Scientist: The target is the bacterial DnrO protein: MKILSIWLLTGLLHAAPLQADQAPHHHHGDDEVLTMLALNDGAKWPVDTVLSEAMLRLRAQLLTHLDDIHHKRFTASQYQQFSQMLQQEVNHIVANCKLTPEADAQFHLVLAAMMQSQQAMAASELTTQRQGAVKLLRALQRYSEYFNDDAFLPITH

The starting minibinder is: NPEFERLMKEAFKEMAEIAKEKFPTLEEIKKAMEEKLEAKREELAGVEDEDVKNKVLFVFGLILLSRIKKFNHDLQNQ

Co-folded model of the target and the binder:
Amino acid sequence: MKILSIWLLTGLLHAAPLQADQAPHHHHGDDEVLTMLALNDGAKWPVDTVLSEAMLRLRAQLLTHLDDIHHKRFTASQYQQFSQMLQQEVNHIVANCKLTPEADAQFHLVLAAMMQSQQAMAASELTTQRQGAVKLLRALQRYSEYFNDDAFLPITH
Amino acid sequence: NPEFERLMKEAFKEMAEIAKEKFPTLEEIKKAMEEKLEAKREELAGVEDEDVKNKVLFVFGLILLSRIKKFNHDLQNQ
Repeated sequence: MKILSIWLLTGLLHAAPLQADQAPHHHHGDDEVLTMLALNDGAKWPVDTVLSEAMLRLRAQLLTHLDDIHHKRFTASQYQQFSQMLQQEVNHIVANCKLTPEADAQFHLVLAAMMQSQQAMAASELTTQRQGAVKLLRALQRYSEYFNDDAFLPITH
Repeated sequence: NPEFERLMKEAFKEMAEIAKEKFPTLEEIKKAMEEKLEAKREELAGVEDEDVKNKVLFVFGLILLSRIKKFNHDLQNQ
């Protein structure tokens, strides 16, 4: 919330924050948006170079830190730095990618999960932050399943 | 959840129409997107499942933000 269009996103999320009480701790919060992903009549959706390169950078960053995240060695400050990088990549994708309208709609489902990951990792509580990173992992796995990005190898963790 | 799926399909239809709208200034697109968000919030006021309502509003807000960021990027690259 603090960096990404503070005024607009703050307004968007005031009535509907990612409340810990309702979802994120016991059920993968935004799995419902990812369950709406669908193929393009059996084929994966086209991507452009901007999207592919940004997603590859996110993949590389997640994999670099995944062992520390799983073994609870990643600190709150490290999560917050990762969330800042994620926010920058999201902003870059949104401003620059050029997808067909239907692919763009499908990618917004992935984007929603990525933004919820970013918000969770930007928090100050490690359990919430780790759940955010797991959400990013799932978003990236679903991206590889639904989007035709030959450079983006599936994450098999 | 059929209600979530229906509301999201409606939001994606709106996204396609939002993509076609033209705006003369950053101020005007920001105001228009805020009005669309408030209108969506009011539309969803009758939705009893708060989790569904919150998820739809979140994705719709991202659609609106995406449109503003693309406008601003295009303006800077003219």

All structures and binding effects here are computed estimates, untested by experiment.

The first round makes K55S and K69I in binder helix 3. K55 hydrogen-bonds to target G29 and salt-bridges E32, while K69 contacts target N91 and V94. Would this variant outcompete the start?

Colleague: Plausibly yes, and it becomes the working design. S55 only grazes target G29, but I69 rests against target L4, V94 and A95. That nonpolar patch may suit isoleucine, though either change could explain the gain.

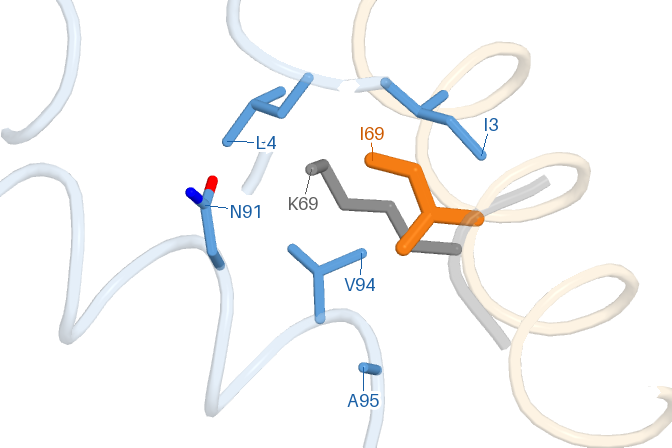
K69I near target L4, V94 and A95, with the old side chain gray, the new orange and target residues blue. Throughout, dashed lines are the polar contacts of just the one model drawn; the text follows the consensus of the predictions, so the two can differ.

Scientist: E5 in helix 1 touches target M36; L62 in helix 3 touches target H108, L111, A112 and M115. Do E5L and L62F together affect binding at all?

Colleague: Not really, as modelled, so neither stays. The binder shifts, L5 adds target E32, and F62 trades target H108 and A112 for V90. Gains and losses may cancel.

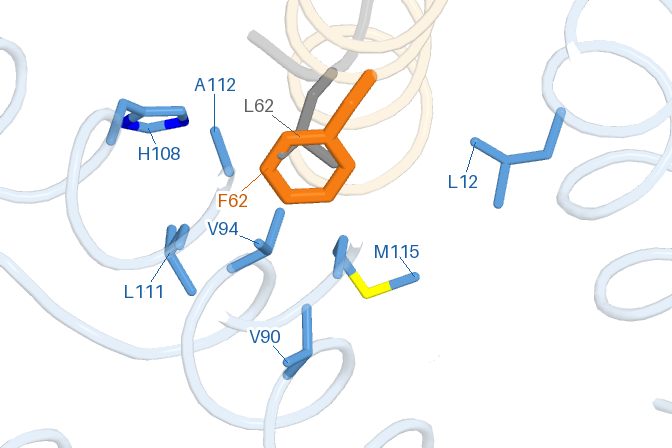
L62F among target V90, H108, L111, A112 and M115.

Scientist: I63 in helix 3 touches target H108. Is binding up, down or flat after I63F?

Colleague: Sharply up in the prediction, and the change is kept. F63 spans target D104, A105 and H108, while binder A19 and V59 also gain contacts. The larger ring probably covers this target helix more fully.

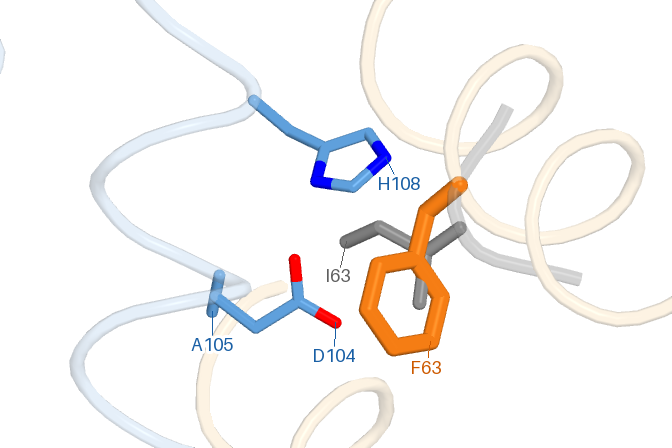
I63F beside target D104, A105 and H108.

Scientist: E5 touches target M36, and L37 in helix 2 touches target L12. With E5M and L37K, does it bind less well?

Colleague: No, about as well by prediction; neither is kept. The binder shifts, M5 skims target M36, and K37 has no stable partner, suggesting the old contacts contribute little.

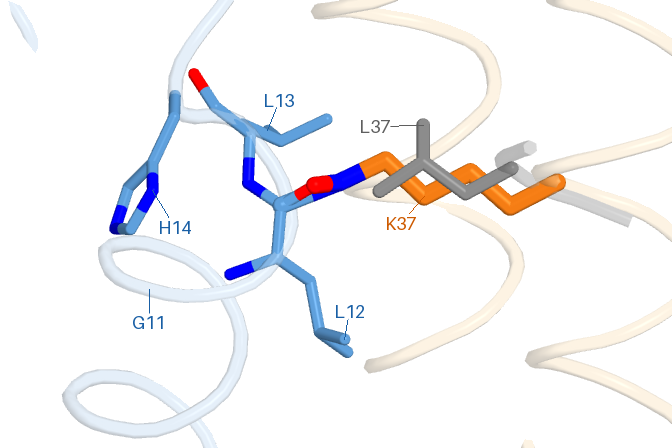
L37K near target G11, L12, L13 and H14.

Scientist: I68 in helix 3 makes no lasting target contact. What's the likely effect of I68V?

Colleague: Likely no real difference, so I68 stays. Valine makes none either, so trimming a carbon presumably costs the interface nothing.

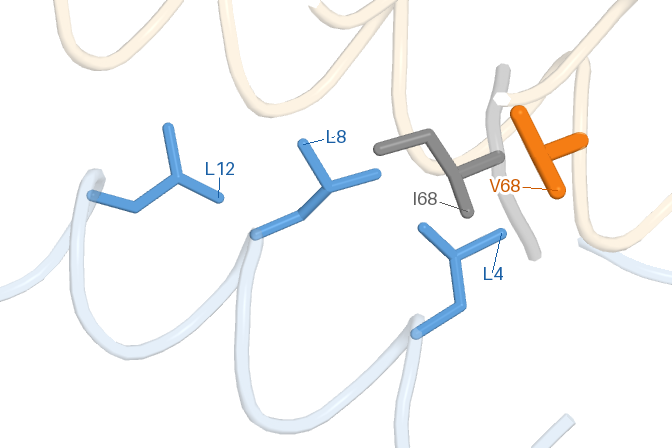
I68V near target L4, L8 and L12.

Scientist: E34 in helix 2 also lacks a steady target partner. Does E34W loosen the binder's hold?

Colleague: No, the predicted hold is unaffected, and E34 stays. W34 brushes target L12 and the binder shifts into additional contacts, without evident benefit.

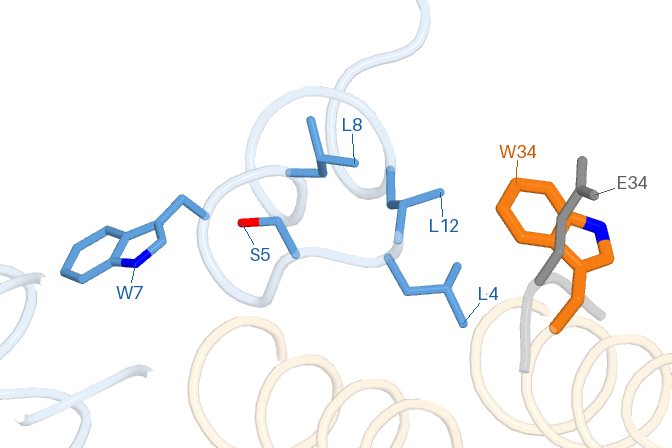
E34W near target W7, L8 and L12.

Scientist: A16 in helix 1 grazes target P101 and E102. Would A16K outcompete the working design?

Colleague: Plausibly not; they look evenly matched, so A16 remains. Lysine lies against target E102 without forming a salt bridge, perhaps explaining why its charge adds little.

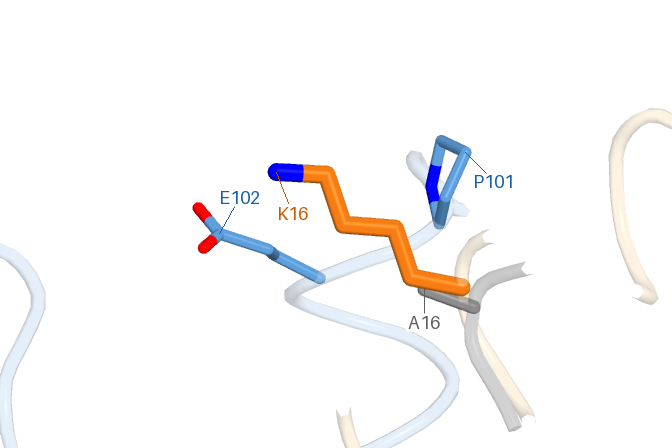
A16K beside target P101 and E102.

Scientist: M33 in helix 2 has no stable target contact; F58 in helix 3 meets target A16, A112 and Q116. Do M33V and F58V do anything to binding?

Colleague: Yes, they greatly weaken predicted binding and are dropped. Neither valine holds a target contact, and the binder moves. Losing the ring's reach is a plausible cause, but M33V may also contribute.

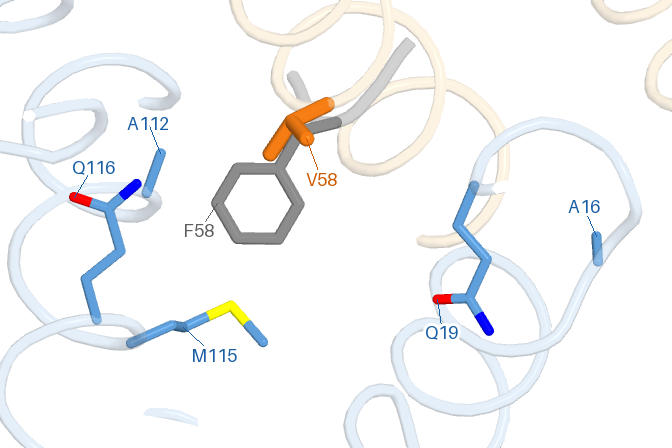
F58V among target A16, A112, M115 and Q116.

Scientist: E5 touches target M36, and R41 in helix 2 hydrogen-bonds to target G11's backbone. Up, down or flat after E5K and R41Y?

Colleague: Flat, as computed; neither carries forward. K5 still touches target M36, while Y41 loses contact. The hydrogen bond seems dispensable, and position 5 appears indifferent to charge.

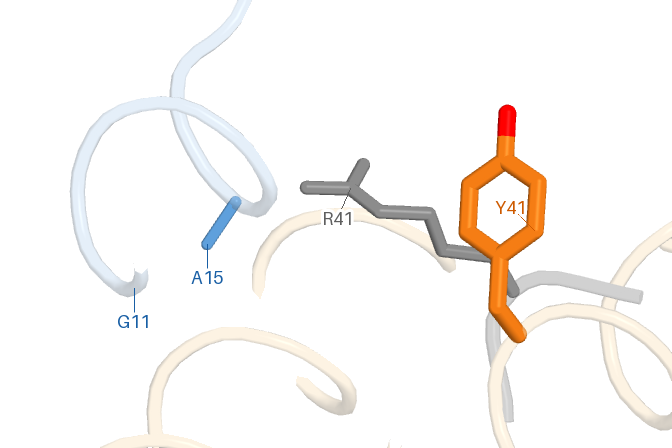
R41Y near target G11 and A15.

Scientist: F4 in helix 1 lies against target E32, V33 and M36. Does the F4K variant bind less well?

Colleague: No, it is expected to bind about as well, and F4 stays. With the binder repositioned, K4 salt-bridges target E32, hydrogen-bonds to T35 and still touches M36. Polar interactions may compensate for the ring.

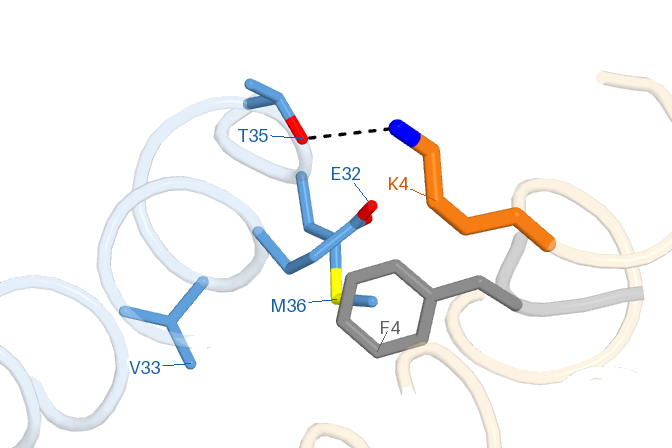
F4K beside target E32, V33, T35 and M36.

Scientist: What's the likely effect of M33E, given that methionine's lack of steady target contact?

Colleague: Likely a large loss, so M33 stays. E33 has no target partner either, yet binder R67 loses its salt bridge to target D104. Direct contacts don't explain this. Methionine may support the binder's own fold, which could also matter for M33V.

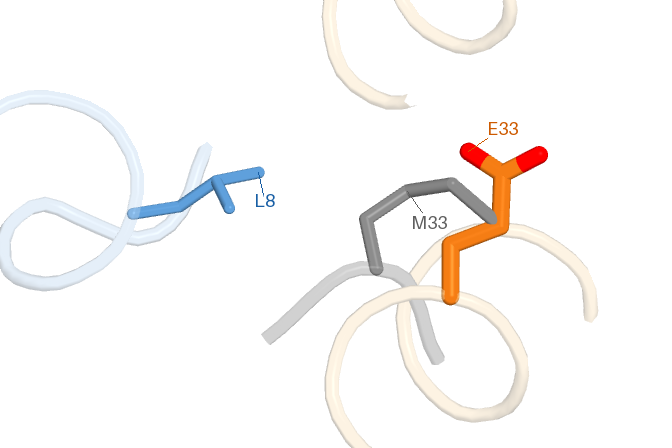
M33E with target L8.

Scientist: In helix 3, D51 touches target H28, while H73 hydrogen-bonds to target N96 and A95's backbone. Do D51L and H73L reduce the hold?

Colleague: Yes, the modelled hold falls steeply, and both are discarded. L51 touches target H28 and G29; L73 touches target A95 but loses both hydrogen bonds. Those bonds may matter, though the two changes aren't separated.

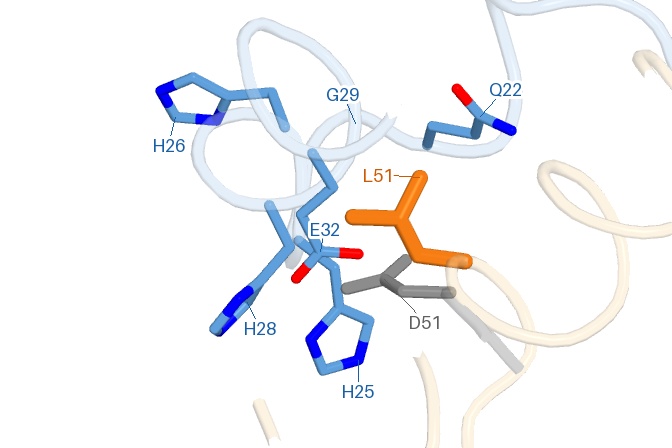
D51L near target H26, H28 and G29.

Scientist: F12 in helix 1 sits against target A105 and L109. Would F12L outcompete the working design?

Colleague: Plausibly it would, and it carries forward. Leucine keeps both partners, while binder M8 gains target L109 and binder K9 gains target M36. A smaller hydrophobic side chain may let helix 1 settle more snugly.

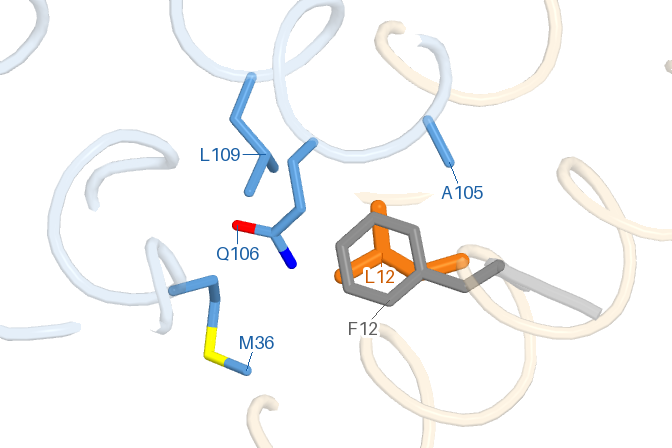
F12L beside target M36, A105 and L109.

Scientist: F58 now meets target A15, A112 and Q116. Does F58Y alter binding at all?

Colleague: Not really; it is predicted to be neutral, so F58 remains. Tyrosine contacts target A112, M115 and Q116 and hydrogen-bonds to Q119. Either ring seems adequate, with the new bond perhaps just replacing one to water.

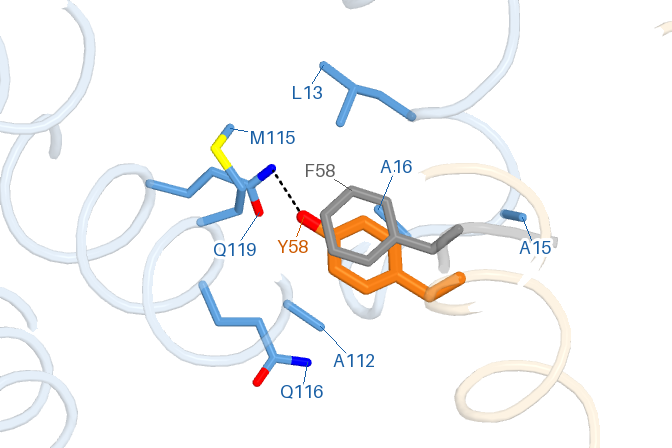
F58Y among target A112, M115, Q116 and Q119.

Scientist: K20 in helix 1 touches target P101 and salt-bridges E102. Up, down or flat after K20I?

Colleague: Flat in the prediction, and K20 stays. Isoleucine keeps the contact with target P101 but loses the bridge, which apparently contributes little.

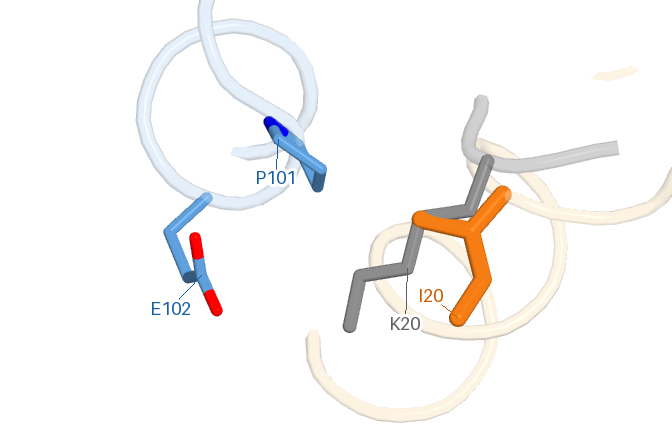
K20I beside target P101 and E102.

Scientist: Binder L12 touches target A105 and L109, and F63 touches target D104 and H108. With L12S and F63Q, does it bind less well?

Colleague: Yes, far less well as modelled; neither is kept. The binder shifts, S12 meets target P101 instead, and Q63 retains only target H108. Polar replacements probably erode the hydrophobic packing, though their individual shares are unknown.

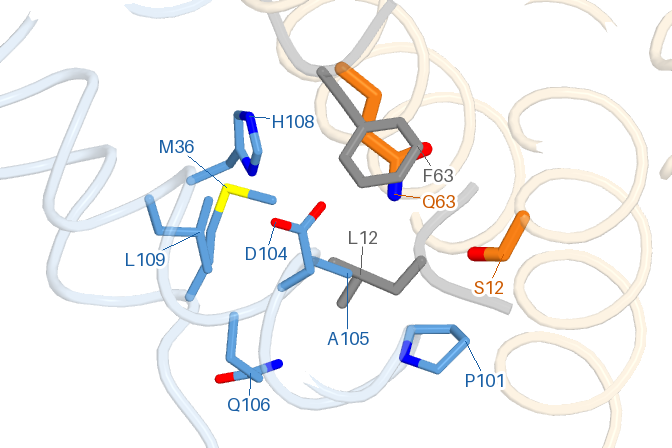
F63Q and L12S near target P101, D104, A105, H108 and L109.

Scientist: K30 in helix 2 has no persistent target contact in the working design. What's the likely effect of K30L?

Colleague: Likely little, so K30 remains. Leucine finds no partner either, presumably leaving its nonpolar surface unused.

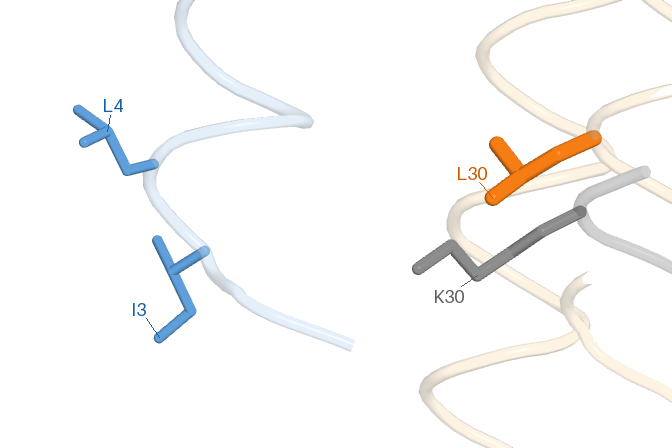
K30L near target I3 and L4.

Scientist: V59 in helix 3 nestles against target V33 and L109. Does V59W reduce the hold?

Colleague: Yes, the predicted hold is much weaker, and V59 stays. W59 contacts target H108, L109 and A112, while binder M8, A16 and F58 each lose a partner. Despite some new contacts elsewhere, its bulk probably disturbs the fit.

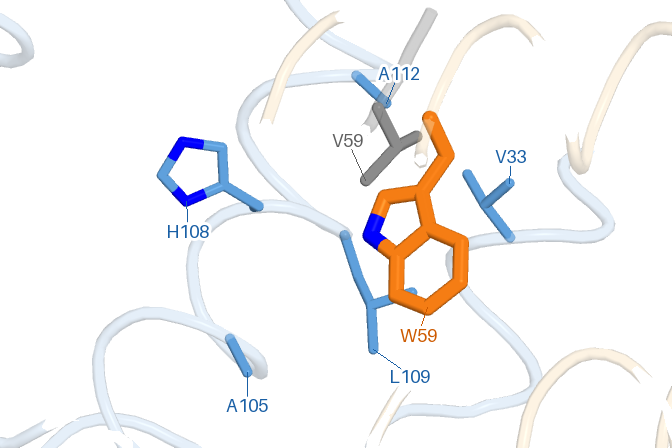
V59W among target V33, H108, L109 and A112.

Scientist: Which design comes out best overall?

Colleague: The one carrying K55S, K69I, I63F and F12L, predicted to bind far better than the start: NPEFERLMKEALKEMAEIAKEKFPTLEEIKKAMEEKLEAKREELAGVEDEDVKNSVLFVFGLFLLSRIIKFNHDLQNQ

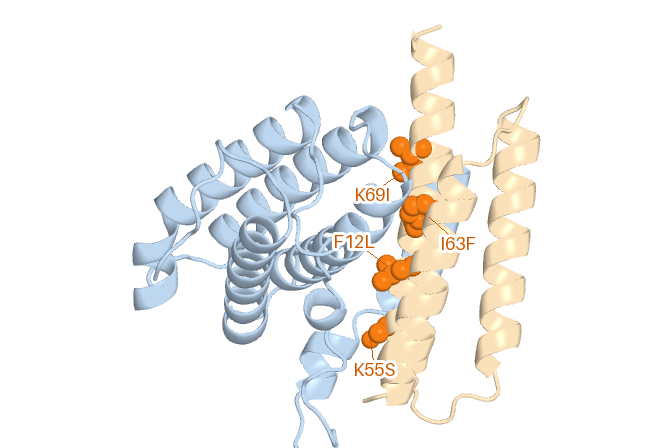
The final complex, with the target pale blue, the binder pale orange and side chains differing from the start as orange spheres.

Scientist: So what does this target want from a binder?

Colleague: The predictions favor well-sized hydrophobic side chains against the target helix running through A105, H108, L109 and A112. On the binder, the clearest preferences are phenylalanine at 63, leucine at 12 and compact valine at 59. Paired changes more tentatively support an aromatic ring at 58, isoleucine at 69 alongside serine at 55, and hydrogen-bonding histidine at 73 facing target N96.

They argue against tryptophan at 59, making 12 and 63 polar together, placing leucines at both 51 and 73, or replacing M33, despite its lack of target contact. Adding or removing peripheral salt bridges, as at binder positions 4 and 20, makes little predicted difference.